Side-chain swaps in a minibinder against growth inhibitor PemK

The target is the growth inhibitor PemK from Pseudomonadota.

Target sequence: MTVRGDLVTVSLQGDYGKPRPALIIQSNLLAELESVIVCPITSELRNALFRITIEPDLSNGLQALSQVMADKIATIPRAKIGKTFGRIDDERMRAVERALVLVTGIA

Starting binder sequence: NEVEEMSPEELRKKVEETLEEAKEAIKKIKNPDNRLAFVALYAQLKQKLNKFEKAEDEEEKEAIARSLRRLLEIAEDFEEKLEEMEKQ

Predicted starting complex, target first:
């Protein structure tokens, strides 16, 4: 079961199937869908406003300084969602949401 | 929240001021990713302002006002973050 704000591992195409961290942004009201909308997370930092930096802590379970890539929204089959290893804090989630509004134009 | 309490006329003036100041502010942004983000942000703000001025239905006008307030708040947040990024 996935919850908006959870940090999970996912298998993405084109990376030899290596698990990558991702943030669940899918509405909990749509949890029955067979696909899940996520933002990938990277440790390859980019000095960009649409990349939200998260410092690792016990709650989020990240191992290194990381960024949520709001500019790389992806839809993943639920079967490819692996382990839930943490949760984003509310302040960082609000920053992600602001970046998503910008990149999608849905204001 | 100052933006939430703005009347329609105050909101229009704030958006116009923001767009006028943006013309020169964008030229000073050195990082091209961030320049693009602000160009997109101010373009969205301008588009919503044009719709706000043309809207005749009160319900439509209120919806556009909510969008303008949201975009102004995002602009303020991004301006603060950009300032911090460029100090580093």
């Amino acid at each position: 079961m996935t919850v908006r704000g959870d940090l999970v591992t996912v298998s993405l195409q084109g990376d030899y199937g290596k698990p990558r961290p991702a943030l669940i942004i899918q509405s909990n009201l749509l949890a029955e869908l067979e696909s899940v909308i996520v933002c990938p997370i990277t440790s390859e930092l980019r000095n960009a406003l649409f990349r939200i930096t998260i410092e690792p802590d016990l709650s989020n379970g990240l191992q290194a300084l990381s960024q949520v890539m709001a500019d790389k929204i992806a839809t993943i089959p639920r079967a490819k969602i692996g382990k839930t290893f943490g949760r984003i804090d509310d302040e960082r989630m609000r920053a992600v949401e602001r970046a998503l509004v910008l990149v999608t134009g849905i204001a | 929240n100052e933006v939430e309490e703005m009347s329609p006329e105050e909101l229009r003036k704030k958006v116009e001021e923001t767009l006028e100041e943006a013309k020169e502010a964008i030229k000073k942004i050195k990082n091209p990713d961030n320049r693009l983000a602000f160009v997109a942000l101010y373009a969205q703000l301008k588009q919503k302002l044009n719709k706000f001025e043309k809207a005749e239905d009160e319900e439509e006008k209120e919806a556009i006002a909510r969008s303008l307030r949201r975009l102004l708040e995002i602009a303020e947040d991004f301006e603060e973050k950009l300032e911090e990024m460029e100090k580093q």

All the structures and binding effects described here come from prediction, and none has been measured.

Design 1. The binder receives asparagine in place of Lys48, in helix 2, and isoleucine in place of Met85, in helix 3. Computed binding goes down. Lys48 hydrogen-bonds to the backbone of Ala107, the target's last residue, whereas the shorter asparagine finds no lasting partner. Ile85 rests against the target's Asn47, giving up methionine's hydrophobic contact with Leu49. Either loss could be responsible, and the starting sequence remains the best design so far.

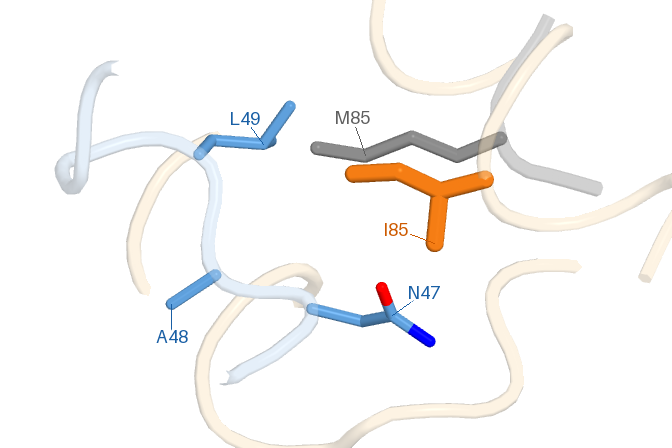
Isoleucine in place of Met85 near Asn47, Ala48 and Leu49, with the old side chain gray, the new one orange and the target's residues blue. Dashes in these pictures mark polar contacts in a single prediction; some don't hold up in repeat predictions, and the text doesn't count them.

Design 2. With valine in place of Gln44 in binder helix 2, the modelled interface deteriorates sharply. Glutamine hydrogen-bonds to the backbone of the target's Leu102, something valine's short, nonpolar side chain cannot do. The new complex cannot be modelled reliably, so its contacts are unknown, but the result suggests that this bond helps hold the binder in position.

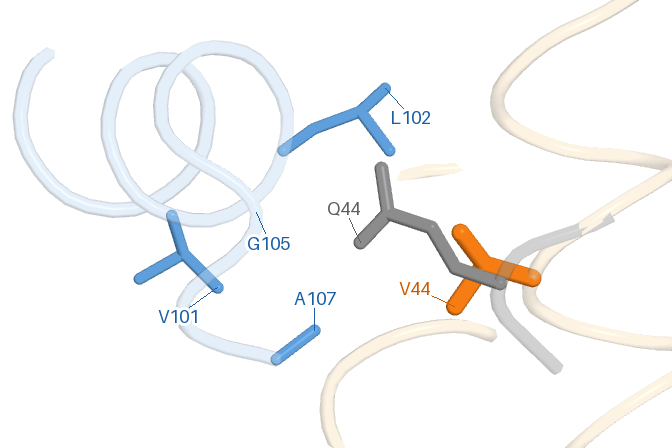
Valine in place of Gln44, with the target's Val101, Leu102, Gly105 and Ala107.

Design 3. Serine in place of Asp77, in binder helix 3, is predicted to be harmless, though it brings no clear gain. Aspartate forms a salt bridge with the target's Arg98, and serine stays against that arginine with a hydrogen bond. The binder's Lys81 also exchanges its unfavorable closeness to Arg98 for contacts with the target's Leu49 and Arg51, which may offset the lost charge pair. Asp77 is retained.

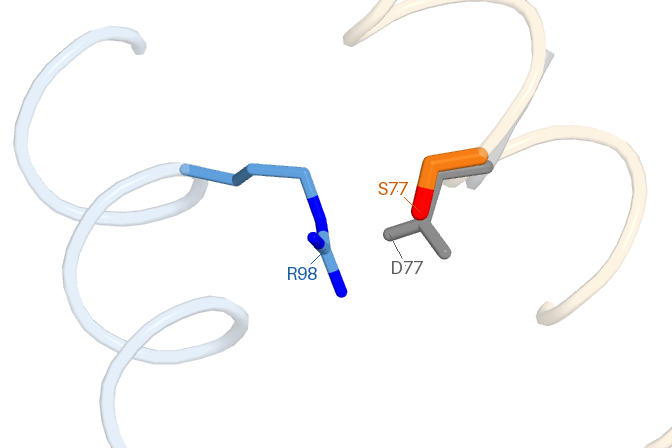
Serine in place of Asp77, beside the target's Arg98.

Design 4. Aspartate goes in place of Asn31, in the loop before binder helix 2, and glutamate in place of Met85. Together they are predicted to destabilize the complex greatly. Asn31 hydrogen-bonds to the backbone of the target's Asn47, while aspartate, which lacks the amide's donor group, only grazes that residue. Glu85 makes its own hydrogen bond to Asn47 but leaves Leu49. The shares of the two new negative charges in the loss cannot be separated.

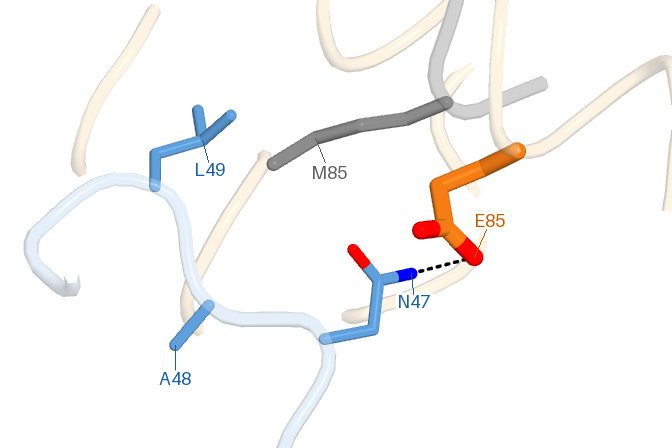
Glutamate in place of Met85, with the target's Asn47, Ala48 and Leu49.

Design 5. Lysine in place of Arg70, in binder helix 3, leaves computed binding about where it was. Arginine lies against the target's Val101, whereas lysine merely brushes Val101 and Ala107. Elsewhere, the binder's Lys81 picks up a contact with Leu49. The close fit of Arg70 appears dispensable, at least when another long, positive side chain replaces it, but with nothing gained the arginine stays.

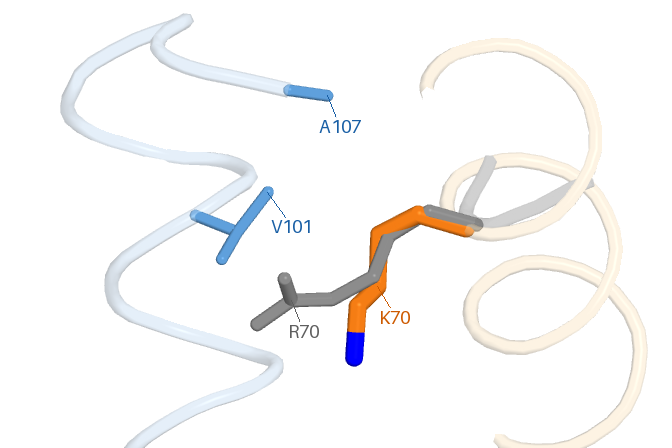
Lysine in place of Arg70, near the target's Val101 and Ala107.

Design 6. A binder with leucine in place of Met85, and no other swap, scores below the best design so far. Leucine keeps the contact with the target's Leu49 and adds one with Asn47, so the contacts do not explain the decline. Methionine's unbranched, flexible chain may simply fit this spot more comfortably.

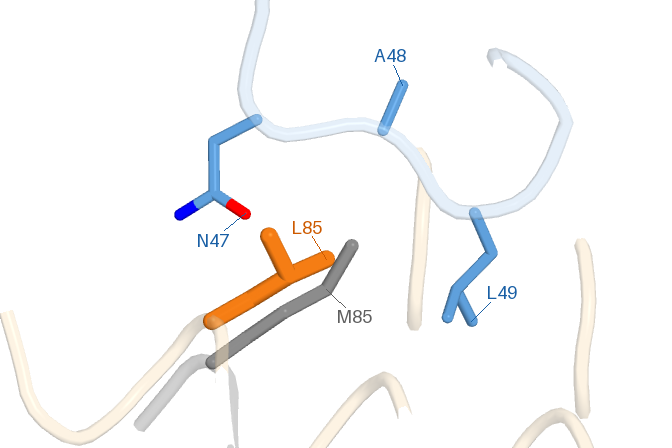
Leucine in place of Met85, alongside the target's Asn47, Ala48 and Leu49.

Design 7. Phenylalanine in place of Ala40, in binder helix 2, is predicted to be very harmful. The alanine sits just within reach of the target's Leu102, and the much larger ring achieves only a glancing contact with Phe50. Meanwhile, Phe50 loses the binder's Asp33 and meets Ala37 instead. The added bulk seems to disturb the seating of the helix while gaining little of its own.

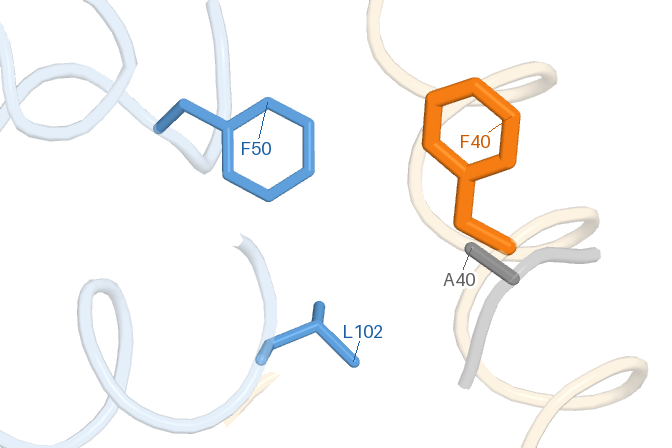
Phenylalanine in place of Ala40, with the target's Phe50 and Leu102.

Design 8. This design has leucine in place of Phe38, in binder helix 2, and arginine in place of Ile74, in helix 3. Computed binding goes down steeply. Phe38 normally covers the target's Leu49, and Ile74 fits against Arg98 and Val101. No trustworthy arrangement emerges for the new complex. Shrinking a hydrophobic contact and putting a positive charge beside Arg98 are both plausible causes, and neither is tested alone.

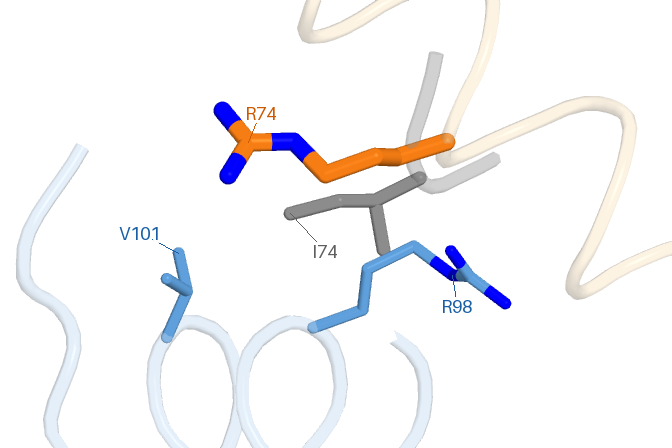
Arginine in place of Ile74, with the target's Arg98 and Val101.

Design 9. When binder helix 3 carries methionine in place of Leu71, the modelled interface deteriorates. Both side chains sit against the target's Ala107, so no lost contact accounts for this. One possibility is that the more compact leucine presents a firmer surface to the small alanine, while methionine must give up more freedom of motion to do the same job.

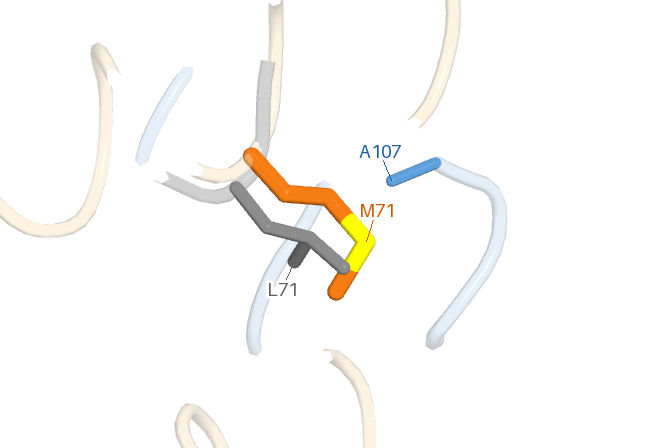
Methionine in place of Leu71, next to the target's Ala107.

Design 10. Threonine in place of the binder's Asn31 is predicted to make little difference. The loop's hydrogen bond to the backbone of the target's Asn47 gives way to a faint contact, so that bond is apparently not essential. If position 31 contributed to the decline in design 4, aspartate's charge is a likelier reason than the missing bond. Asn31 stays.

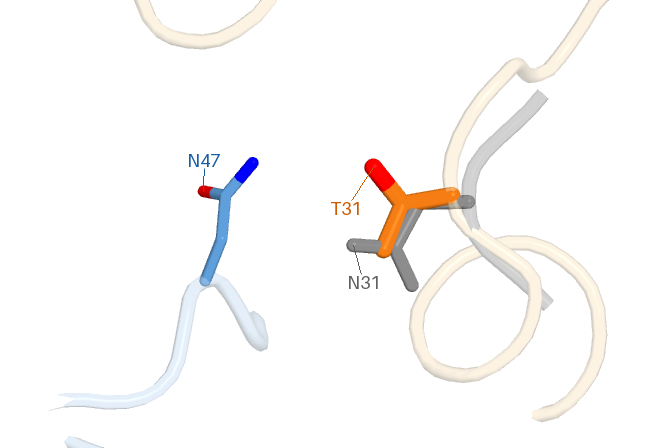
Threonine in place of Asn31, near the target's Asn47.

Design 11. Leucine in place of the binder's Ala40 is predicted to destabilize the complex. It turns alanine's marginal contact with the target's Leu102 into a full one, and the binder's Ala37 now meets Leu49, so the contacts alone would suggest a gain. Taken with the phenylalanine result, this points to a position in helix 2 that has little room for a large side chain.

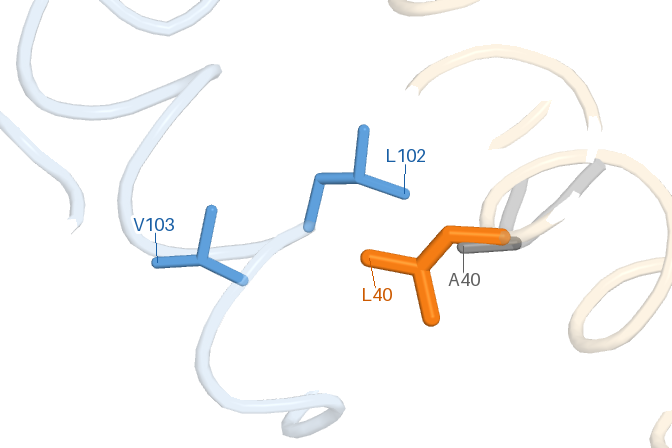
Leucine in place of Ala40, with the target's Leu102 and Val103.

Design 12. With glycine in place of Leu41, in binder helix 2, the design scores far below the best design so far. Leucine makes a hydrophobic contact with the target's Leu102 that glycine, having no side chain, almost entirely loses. The binder's Asn31 also drops its bond to Asn47, and Asp33 leaves Phe50. Removing the leucine probably both opens a gap and loosens the helix, since glycine is a poor helix former.

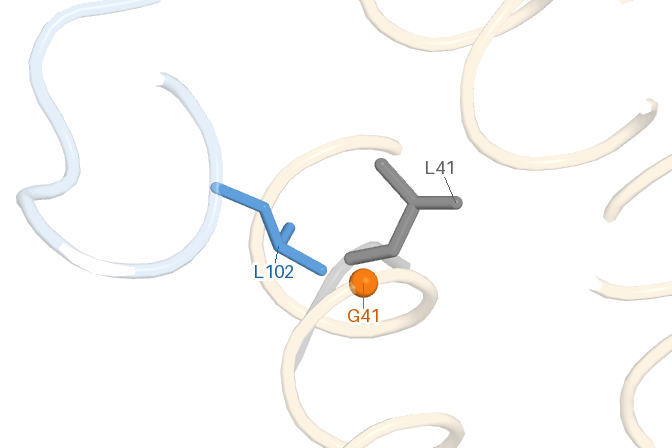
Glycine in place of Leu41, facing the target's Leu102.

Design 13. The binder takes aspartate in place of Asn31 and glutamate in place of Asp77, and computed binding goes down by a wide margin. Asp31 makes no consistent contact with the target. Glu77 preserves the salt bridge to Arg98, and the binder's Lys81 gains backbone hydrogen bonds to the target's Leu49 and Arg51. Both designs containing Asp31 fare badly, which casts suspicion on it, although neither isolates it.

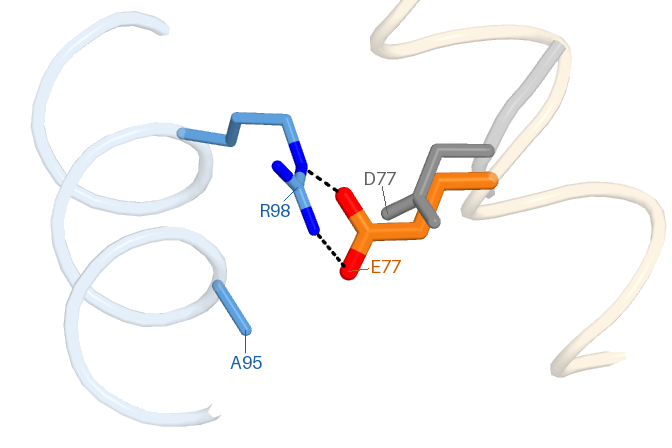
Glutamate in place of Asp77, with the target's Ala95 and Arg98.

Design 14. Serine in place of Asp33, early in binder helix 2, is predicted to be severely harmful. Aspartate forms a salt bridge with the target's Arg46 and lies against Phe50. The shorter, neutral serine keeps neither contact, and the nearby Asn31 loses its bond to Asn47. Unlike the charge pair removed in design 3, this one finds no polar substitute, and it seems to anchor the binder to the target's loop.

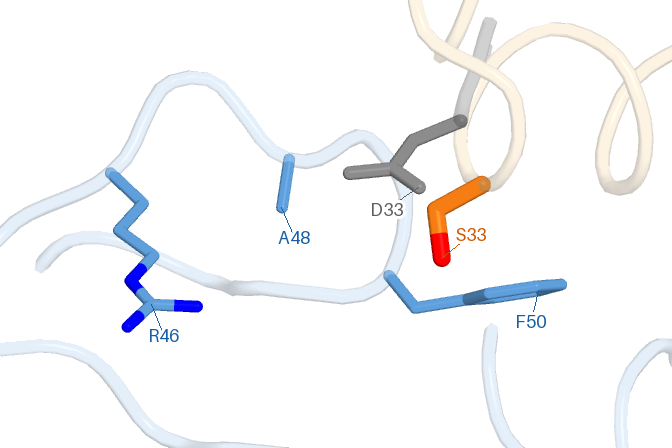
Serine in place of Asp33, with the target's Arg46, Ala48 and Phe50.

Design 15. Given phenylalanine in place of Lys81 in binder helix 3, the modelled interface deteriorates badly. The swap removes a positive charge close to the target's Arg98 and lays a ring across Asn47, Ala48 and Leu49. However, the binder's Asn34 and Phe38 no longer nestle against Leu49, and Leu41 parts from Leu102. The ring appears to win its contacts by displacing more valuable ones on helix 2.

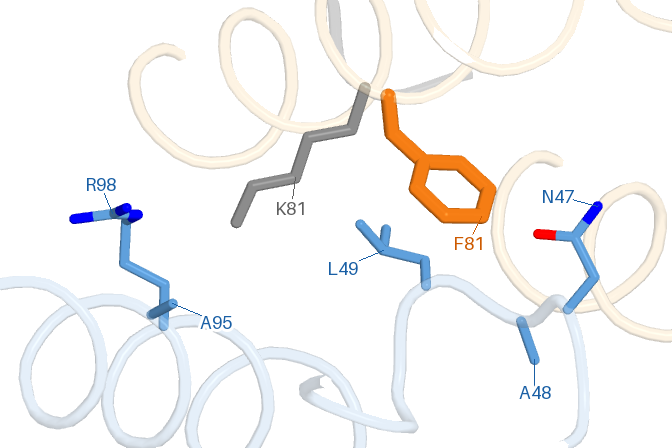
Phenylalanine in place of Lys81, with the target's Asn47, Ala48, Leu49, Ala95 and Arg98.

Design 16. Binder helix 3 receives tyrosine in place of Phe78 and arginine in place of Lys81. Computed binding goes up. Tyrosine keeps phenylalanine's contacts with the target's Leu49 and Leu102. Where lysine sat close to the like-charged Arg98, arginine lies along Leu49 and hydrogen-bonds to its backbone, a role suited to its long chain and donor-rich tip. The visible change is at position 81, but neither swap can be credited alone. Both carry forward in what is now the best design so far.

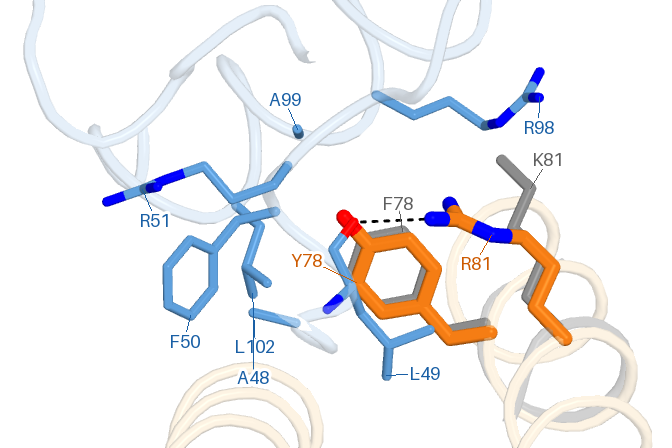
Tyrosine in place of Phe78 and arginine in place of Lys81, with the target's Ala48 to Arg51, Arg98, Ala99 and Leu102.

Design 17. Glutamate in place of Asp77, now added to the binder with Tyr78 and Arg81, is predicted to stabilize the complex. The salt bridge to the target's Arg98 persists, with less direct packing, and Arg81 gains a hydrogen bond to the backbone of the target's Arg51. The longer acid may let these charged side chains settle more favorably. The swap also featured in design 13, but alongside Asp31 and with different neighbors. Glu77 joins the best design so far.

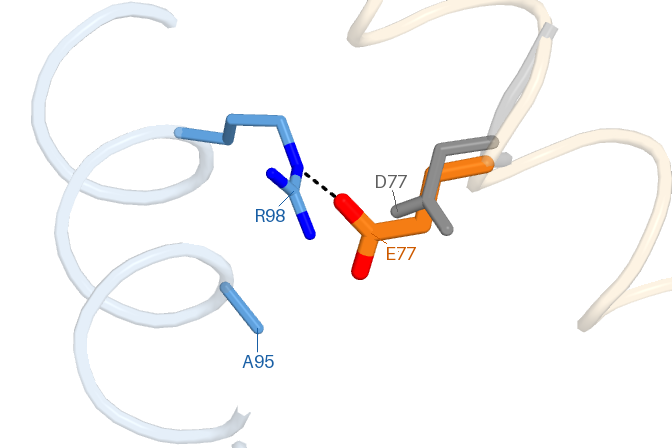
Glutamate in place of Asp77, shown with the target's Ala95 and Arg98.

Design 18. Isoleucine in place of Ala37, in binder helix 2, scores below the best design so far. Alanine only skims the target's Leu49, Phe50 and Leu102, and isoleucine presses against all three. Yet the binder's Asp33 loses a contact with Ala48, and Arg81 loses its bond to Arg51. The branched side chain may be wedging the surfaces apart, so Ala37 is retained.

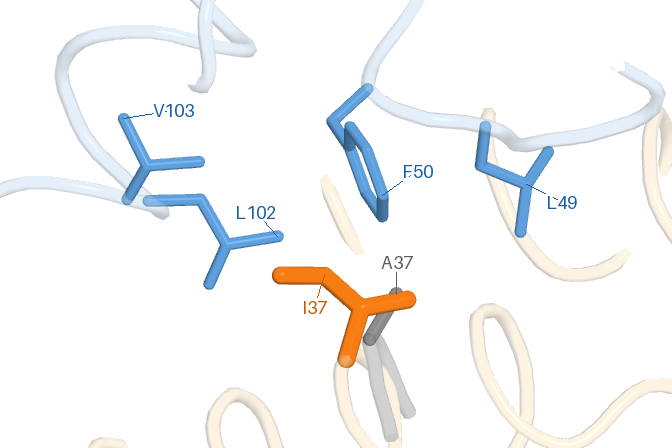
Isoleucine in place of Ala37, with the target's Leu49, Phe50, Leu102 and Val103.

Design 19. Valine in place of Ser67, in binder helix 3, is predicted to destabilize the complex substantially. Serine's hydroxyl hydrogen-bonds to the backbone of the target's Ala107, while valine can offer that residue only a nonpolar contact. The binder's Asp33 also comes away from Ala48. As with Gln44, the likely cost is leaving a polar backbone group without its partner.

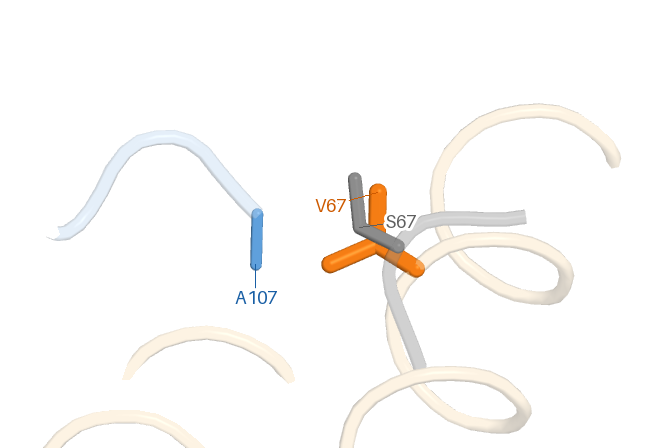
Valine in place of Ser67, beside the target's Ala107.

The best design overall is design 17, which carries Glu77, Tyr78 and Arg81. It scores above the starting binder, and its interface is predicted with confidence.

Final binder sequence: NEVEEMSPEELRKKVEETLEEAKEAIKKIKNPDNRLAFVALYAQLKQKLNKFEKAEDEEEKEAIARSLRRLLEIAEEYEERLEEMEKQ

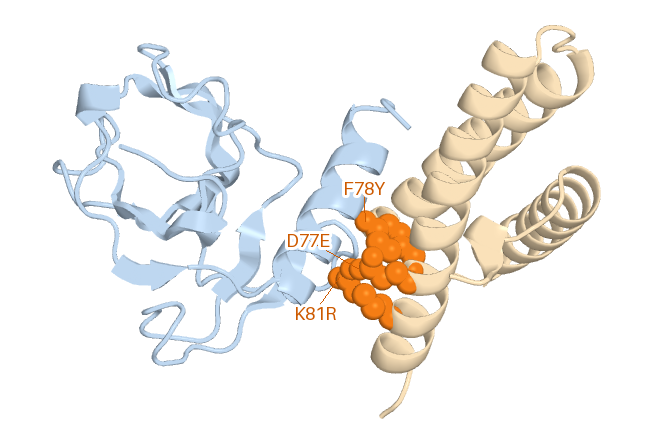
The whole final complex, with the target pale blue, the binder pale orange and the side chains that differ from the start as orange spheres.

The predictions favor a binder that covers PemK's Leu49 and Leu102 with well-fitted hydrophobic side chains. Binder residues Phe38, Leu41 and Tyr78 do this, with Met85 also on Leu49, Ile74 against Val101 and Leu71 against Ala107. Alanine is preferred at binder positions 37 and 40, where larger side chains lower computed binding even when they add contacts.

Around this core, the models favor polar partners for the target's backbone: Gln44 for Leu102, Ser67 and Lys48 for Ala107, Asn34 for Asn47 and Leu49, and Arg81 for Leu49 and Arg51. Acids suit the target's arginines, with Asp33 facing Arg46 and Glu77 facing Arg98. Binder position 31 tolerates threonine and position 70 tolerates lysine. The swaps predicted to be most costly on their own are valine at 44 or 67, glycine at 41, serine at 33 and phenylalanine at 40 or 81. Aspartate at 31 and arginine at 74 also call for caution, though each is tested only alongside another swap.